# Redesigning the interface of a minibinder for a STAS/SEC14 domain protein

The target was a STAS/SEC14 domain-containing protein from Chloroflexota, and the sequence used may be a single domain of it.

Target sequence: MEWTVSFLSNQQIVVIQTHGVADQTSILEMVKIIPKTMAQYKSRRLLIDHSAISSVSGSIVDIYNRPQELREIGVPSSVKIAEVVLHAHKEHFAFLETVCRNRGFDFLIFDDRESAIQWLTNEPLM

Starting binder, 88 residues: HVSKKDEKKAELILKVFKKVAKKVFEDPKVSEKTKIAVKFLLKHLEQLVENPDDKIKKKLKIVLDIAEMVAGDSDELKKFVKFLKKVL

Folding the sequences together gives this model.
């Protein structure tokens, strides 16, 4: 899996666009760049756009362990995470969303960038 | 080296979960996210029964943990969680 990083300065959103095969190893390689990238841009809003990946894979064990892996890598639960996903990959990412949210991450999946951006910028009033 | 006891336990759990999953899919009160999780669990449990490995007991406990996470909007899943706690 390959990726590019950009920053939407008006919305304060770090964008990671992914391409190719999203397997457990390549996903964790991508995740490892997140703490430094979020600190560099001083942002808590992360958009991961998986609309250009060709496939996604992972076992039930891989997905179950993802929240702990995020914490060990240094991704804090205060980072708001939106993932844009294709319909064909929704079973995988919806399951990932369920596990991550149950473990305290502010994490949702979306069908398109506009919905993801709208959610990321809709801050709690309190 | 998979224990025959653990293989038979996984087969029983799959048999029970197939009945539970059918009721979950048919229940309009159960959220789409819960139904997706049940479908994913069913696929992985079927694979585990068809191709058992050394981690079968650990994988069954992960199934229990996930079922408990998502059971909140389904009485049938809550019953299944209680069943798993007695068997595992």
């Amino acid at each position: 899996m390959e990726w590019t990083v950009s920053f939407l300065s008006n919305q304060q959103i770090v964008v990671i666009q992914t391409h190719g095969v999203a397997d457990q190893t390549s996903i964790l390689e991508m995740v490892k760049i997140i703490p430094k990238t979020m600190a560099q841009y001083k942002s808590r809003r992360l958009l991961i756009d998986h609309s250009a990946i060709s496939s996604v894979s992972g076992s039930i064990v891989d997905i179950y362990n993802r929240p702990q892996e995020l914490r060990e890598i240094g991704v804090p639960s205060s980072v708001k995470i939106a993932e844009v996903v294709l319909h064909a990959h929704k079973e995988h990412f919806a399951f990932l969303e369920t596990v991550c949210r149950n473990r305290g991450f502010d994490f949702l999946i979306f069908d398109d960038r506009e919905s993801a951006i709208q959610w990321l910028t809709n801050e709690p009033l309190m | 080296h998979v224990s025959k006891k653990d293989e038979k336990k996984a087969e029983l759990i799959l048999k029970v979960f197939k009945k539970v999953a059918k009721k979950v899919f048919e229940d309009p009160k159960v959220s789409e996210k819960t139904k997706i999780a049940v479908k994913f669990l069913l696929k992985h449990l079927e694979q585990l029964v068809e191709n058992p490995d050394d981690k079968i007991k650990k994988k069954l406990k992960i199934v229990l943990d996930i079922a408990e996470m998502v059971a909140g909007d389904s009485d049938e899943l809550k019953k299944f969680v209680k069943f798993l706690k007695k068997v595992l």

The site lay on target helices, where Ile60, Val61, Tyr64 and Phe95 offered a largely hydrophobic surface flanked by the acidic Glu91 and Glu97. The binder approached it with its second and third helices.

Nothing was measured in a laboratory, so every structure and outcome here is a computational prediction. Each mutant was made from, and compared with, the best design so far, called the reference.

1. Lys39→Asn + Ile62→Phe was predicted to impair binding severely. In the starting binder, Lys39 on helix 2 formed a salt bridge with target Glu91, while Ile62 on helix 3 rested against target Ile60, Val61 and Tyr64. The mutant could not be placed reliably on the target. Either the lost charge or the bulky ring could have been responsible.

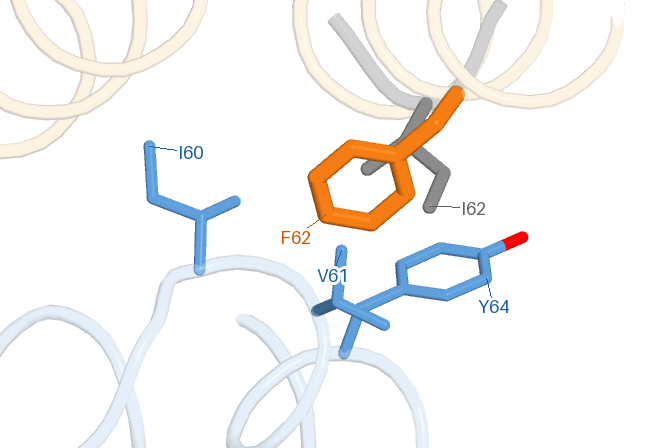
Ile62→Phe near Ile60, Val61 and Tyr64, with the old side chain in gray, the new one in orange and target residues in blue. Each close-up shows one of several predicted models, with close polar atoms joined by dashes; only those that persist from model to model count as bonds in the text.

2. Met69→Thr was expected to leave affinity about the same, and the reference stood. On helix 3, methionine had reached target Tyr64 and Asn102, but the shorter threonine met only Asn102. New contacts elsewhere, including binder Leu41 against target Phe95, may have offset the loss.

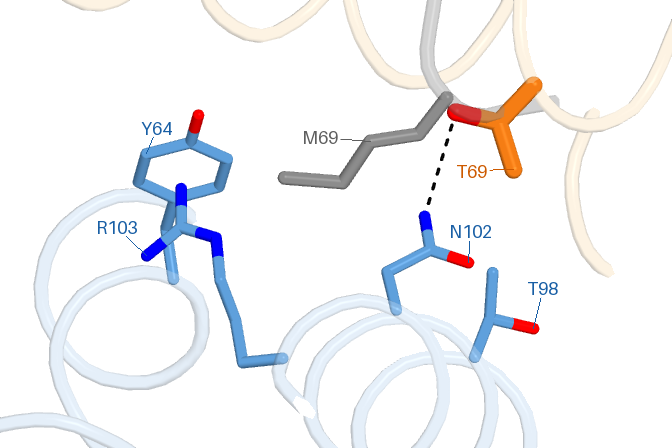
Met69→Thr with target Tyr64, Thr98, Asn102 and Arg103.

3. Asp65→Thr was predicted to destabilize the complex and was dropped. The helix 3 aspartate both touched target Tyr64 and hydrogen-bonded to it. Threonine kept the touch but lost the bond, suggesting that a carboxylate suited the tyrosine better than a short, neutral side chain.

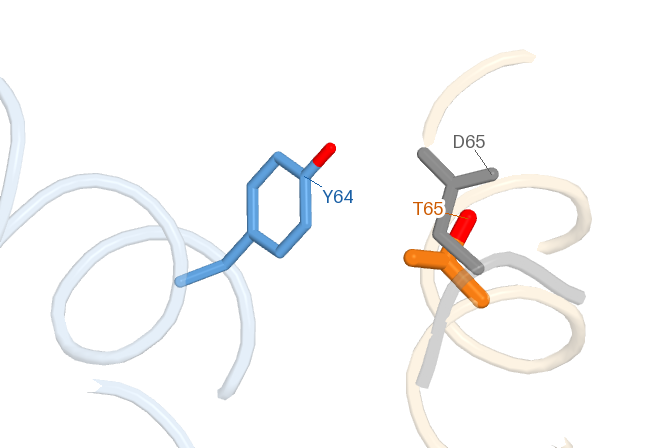
Asp65→Thr beside target Tyr64.

4. Ile62→Arg was expected to give a far weaker binder. No dependable model of the complex emerged, and the reference was retained. Isoleucine had fitted against target Ile60, Val61 and Tyr64, a nonpolar setting probably ill suited to a long, charged side chain.

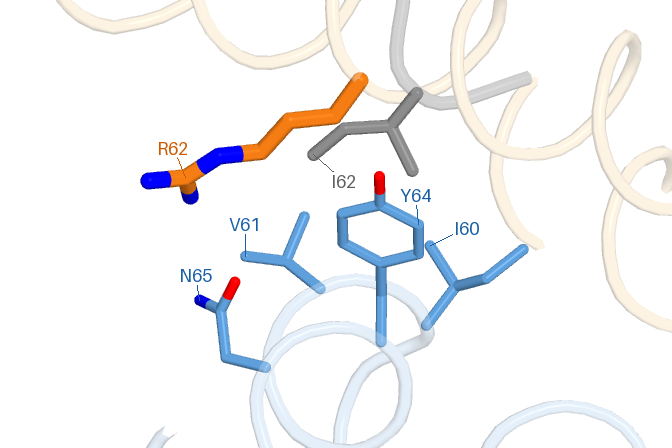
Ile62→Arg with target Ile60, Val61, Tyr64 and Asn65.

5. Ala37→Thr was predicted to improve binding, and this mutant became the reference. The helix 2 alanine had only grazed target Phe95. Threonine sat against the ring and hydrogen-bonded to target Thr98, so its methyl and hydroxyl groups appeared to match a spot with both nonpolar and polar character.

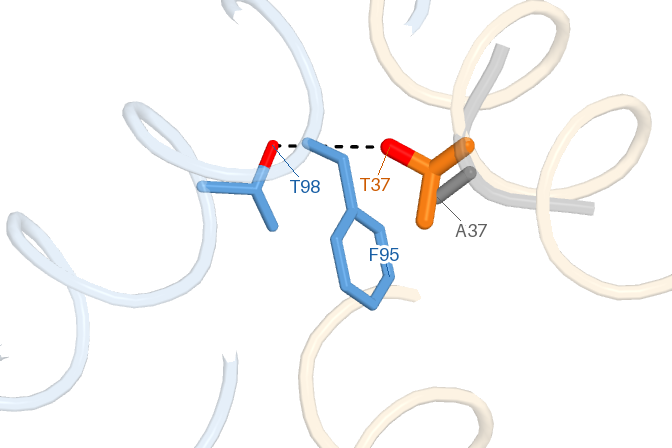
Ala37→Thr next to target Phe95 and Thr98.

6. Phe40→Leu + Leu41→Ile was expected to enhance affinity, and both helix 2 changes were carried forward. Leu40 kept the phenylalanine's contacts with target Glu91 and Phe95 but gave up Ile60, Ile63 and His92. Ile41 left target Phe95 and only brushed Ile60. On helix 3, binder Ile66 gained contact with target Ile60, and binder Met69 with target Tyr64 and Val99. This resettling may have outweighed the losses, which included the hydrogen bond from binder Thr37, but neither change could be credited alone.

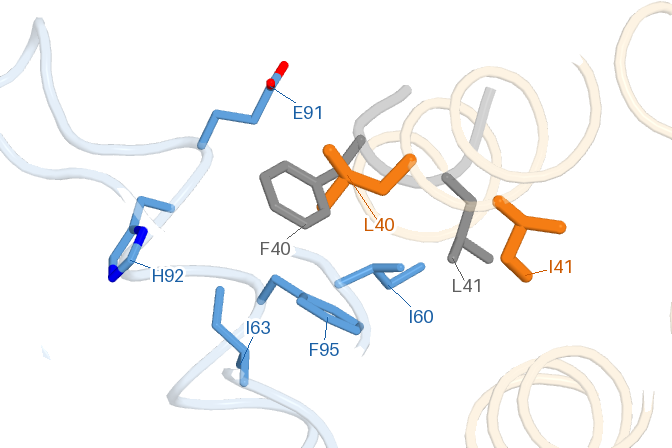
Phe40→Leu + Leu41→Ile with target Ile60, Ile63, Glu91, His92 and Phe95.

7. Lys33→Arg + Ile36→Met was predicted to bind worse, so neither helix 2 change was kept. Arginine preserved the salt bridge to target Glu97 and added packing and a backbone hydrogen bond at target Ala94. Methionine lay against target Glu91, as isoleucine had. Binder Met69 lost target Val99, while binder Asp65 gained a salt bridge to target Arg103. These contacts did not readily explain the decline.

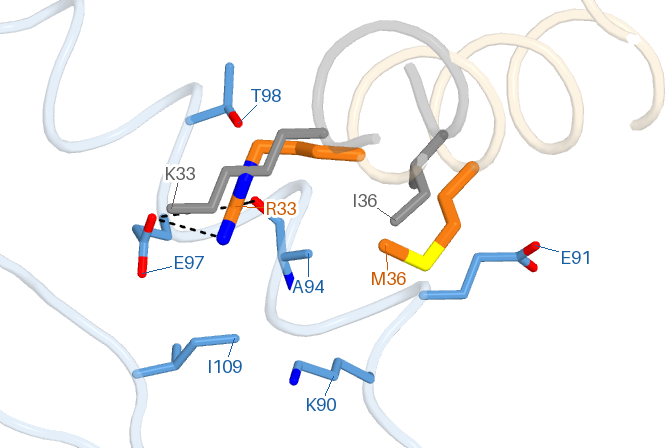
Lys33→Arg + Ile36→Met with target Lys90, Glu91, Ala94, Glu97, Thr98 and Ile109.

8. His44→Phe was expected to reduce affinity sharply and was set aside. The helix 2 histidine had leaned on target Ile60, and with phenylalanine the binder's position became uncertain. A nonpolar ring would ordinarily suit an isoleucine neighbor, so the contacts left this result unexplained.

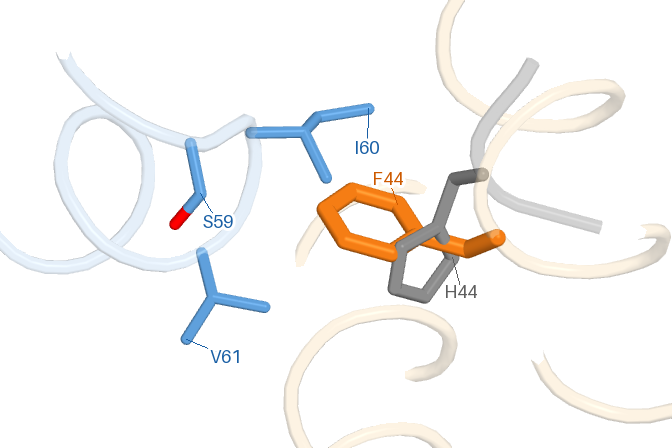
His44→Phe, laid onto the reference's pose, with target Ser59, Ile60 and Val61.

9. Lys33→Gly + Lys39→Ile was predicted to destabilize the complex greatly, and the reference remained. The changes removed the helix 2 salt bridges to target Glu97 and Glu91, and no trustworthy binding arrangement was found. Lost charge pairing was a plausible cause, although glycine can also loosen a helix, and the two changes were not separated.

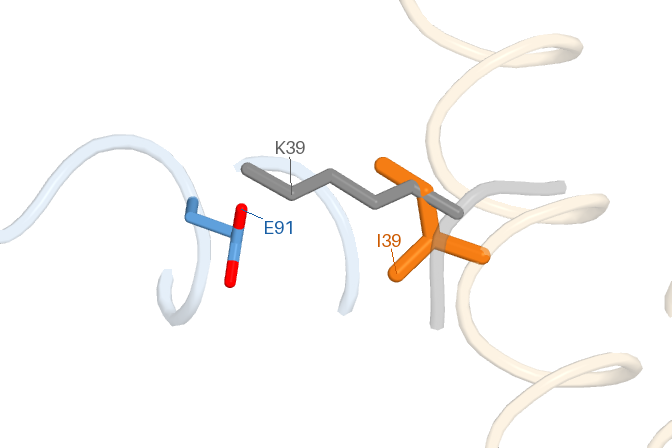
Lys39→Ile, laid onto the reference's pose, beside target Glu91.

10. Lys59→Tyr was expected to make a stronger binder and became the new reference. The helix 3 lysine had no persistent contact with the target in the preceding design. Tyrosine lay against target Val61, probably covering nonpolar surface better than a flexible, charged chain could. Binder Asp65 also formed a salt bridge with target Arg103.

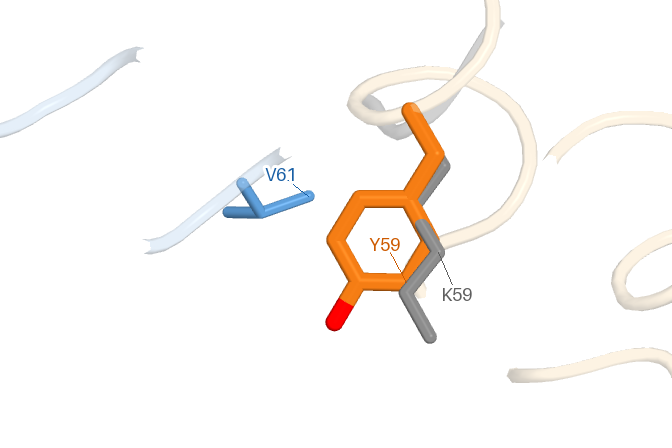
Lys59→Tyr beside target Val61.

11. Thr37→Ile was predicted to bind far worse, so threonine stayed. The side chain exchanged its contact with target Phe95 for one with target Thr98. Together with the earlier alanine result, this suggested a narrow size preference, with alanine too small to engage the ring fully and isoleucine too bulky to settle against it. Loss of the hydroxyl may also have mattered.

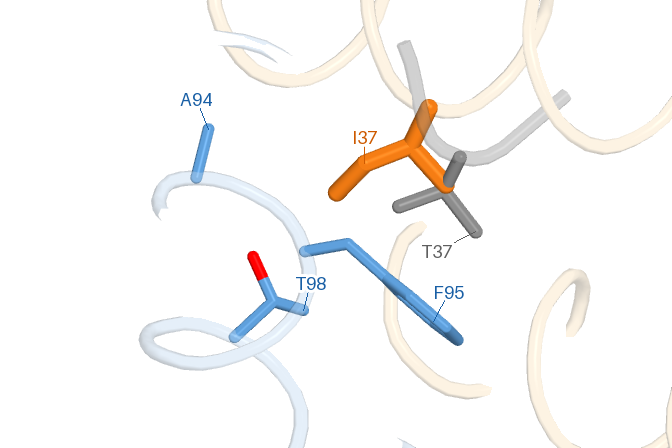
Thr37→Ile with target Ala94, Phe95 and Thr98.

12. Met69→Glu was expected to reduce affinity greatly and was discarded. Glutamate hydrogen-bonded to target Asn102 and paired with Arg103, but gave up methionine's packing on target Tyr64, Val99 and Asn102. Binder Asp65 also lost its own bridge to target Arg103. Because threonine had been tolerated here earlier, the likelier problem was a charge beside nonpolar surface, perhaps competing with binder Asp65.

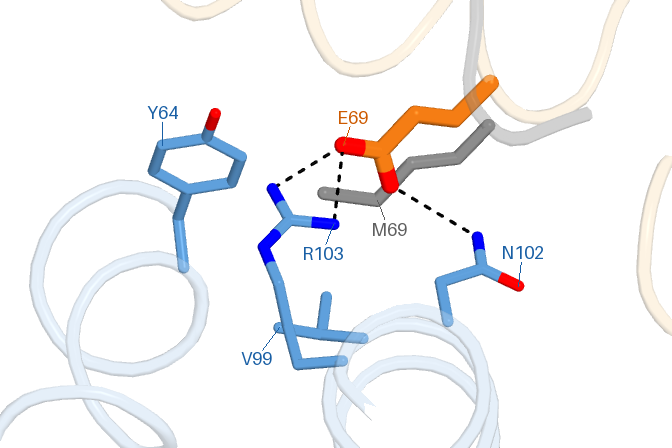
Met69→Glu with target Tyr64, Val99, Asn102 and Arg103.

13. Ile66→Val was predicted to leave binding essentially unchanged and was not adopted. Although one carbon smaller, valine on helix 3 still reached target Ile60, Tyr64 and Phe95. The salt bridge between binder Asp65 and target Arg103 disappeared, which suggested that it was not essential.

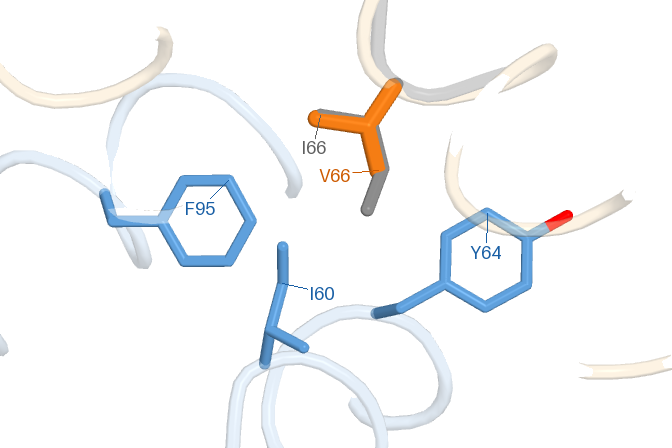
Ile66→Val among target Ile60, Tyr64 and Phe95.

14. Leu40→Lys was expected to have little effect on affinity, and leucine was retained. Lysine stayed against target Phe95, presumably through its hydrocarbon stem, but lost leucine's contact with target Glu91 and formed no salt bridge to it. Binder Lys39 also stopped packing on that glutamate, and binder Asp65 again lost target Arg103.

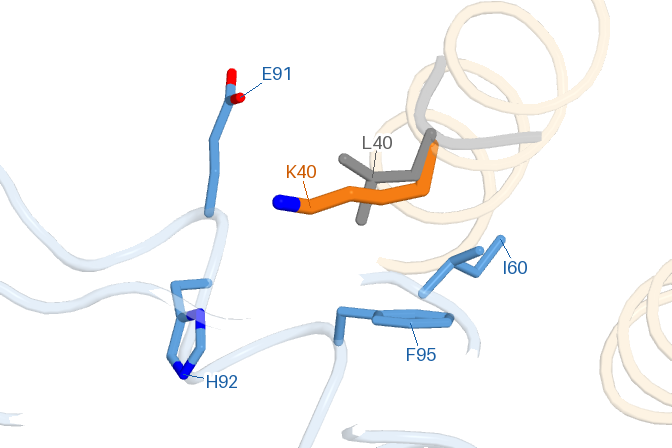
Leu40→Lys with target Ile60, Glu91, His92 and Phe95.

15. His44→Phe + Lys58→Glu was predicted to stabilize the complex, and the pair entered the reference. Phenylalanine extended histidine's contact with target Ile60 to include Val61, while position 58 on helix 3 made no lasting target contact as either residue. The same His44→Phe change had fared very poorly in mutant 8, before binder Tyr59 and Glu58 were present. Its effect therefore seemed to depend on its surroundings, though which of those residues mattered, and how much Glu58 contributed itself, remained unresolved.

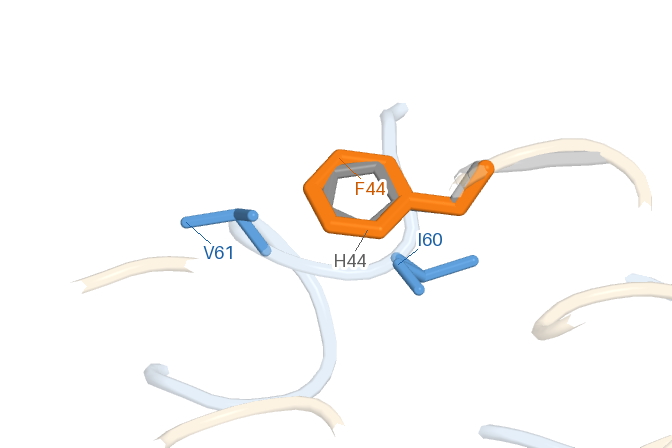
His44→Phe with target Ile60 and Val61.

16. Leu40→Phe was predicted to bind about as well as the reference, which was kept. In this background leucine touched only target Phe95, and the restored ring added Glu91 without evident benefit. This hinted that the gain in mutant 6 had owed something to binder Ile41 or to the background at that stage.

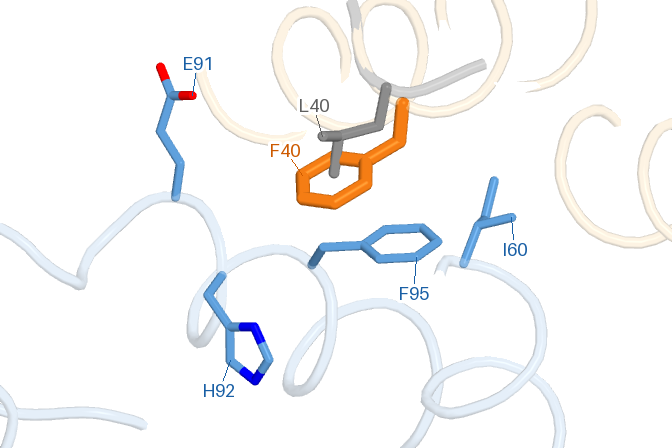
Leu40→Phe with target Ile60, Glu91, His92 and Phe95.

The best design overall was mutant 15, carrying Ala37→Thr + Phe40→Leu + Leu41→Ile + His44→Phe + Lys58→Glu + Lys59→Tyr. It was expected to be a far stronger binder than the starting design, and its interface was modelled with confidence.

Final binder: HVSKKDEKKAELILKVFKKVAKKVFEDPKVSEKTKITVKLILKFLEQLVENPDDKIKEYLKIVLDIAEMVAGDSDELKKFVKFLKKVL

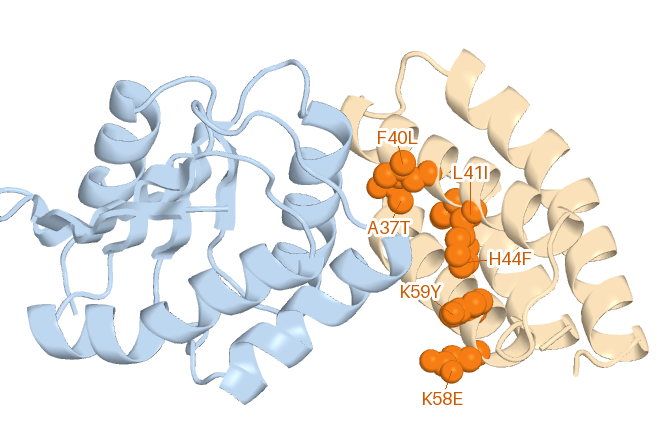
The whole final complex, with the target in pale blue, the binder in pale orange and side chains that differ from the start as orange spheres.

The predictions favored hydrophobic coverage of target Ile60, Val61, Tyr64 and Phe95. On the binder, this meant isoleucine at 62, isoleucine or valine at 66, and tyrosine at 59. Phenylalanine at 44 was favored only alongside Tyr59 and Glu58. Position 37 preferred a small threonine against target Phe95, whereas position 40 accepted leucine, phenylalanine or lysine. Methionine at 69 extended the interface to target Val99 and Asn102, although threonine was tolerated in the starting design.

Around that core, the predictions favored binder Asp65 for its hydrogen bond to target Tyr64. They also supported keeping binder Lys33 and Lys39 opposite target Glu97 and Glu91, though neither lysine was changed alone. The changes to avoid were arginine at 62, glutamate at 69, isoleucine at 37, threonine at 65, and Arg33 combined with Met36. Added salt bridges or hydrogen bonds did not by themselves ensure better predicted binding, particularly when nonpolar packing was lost in exchange.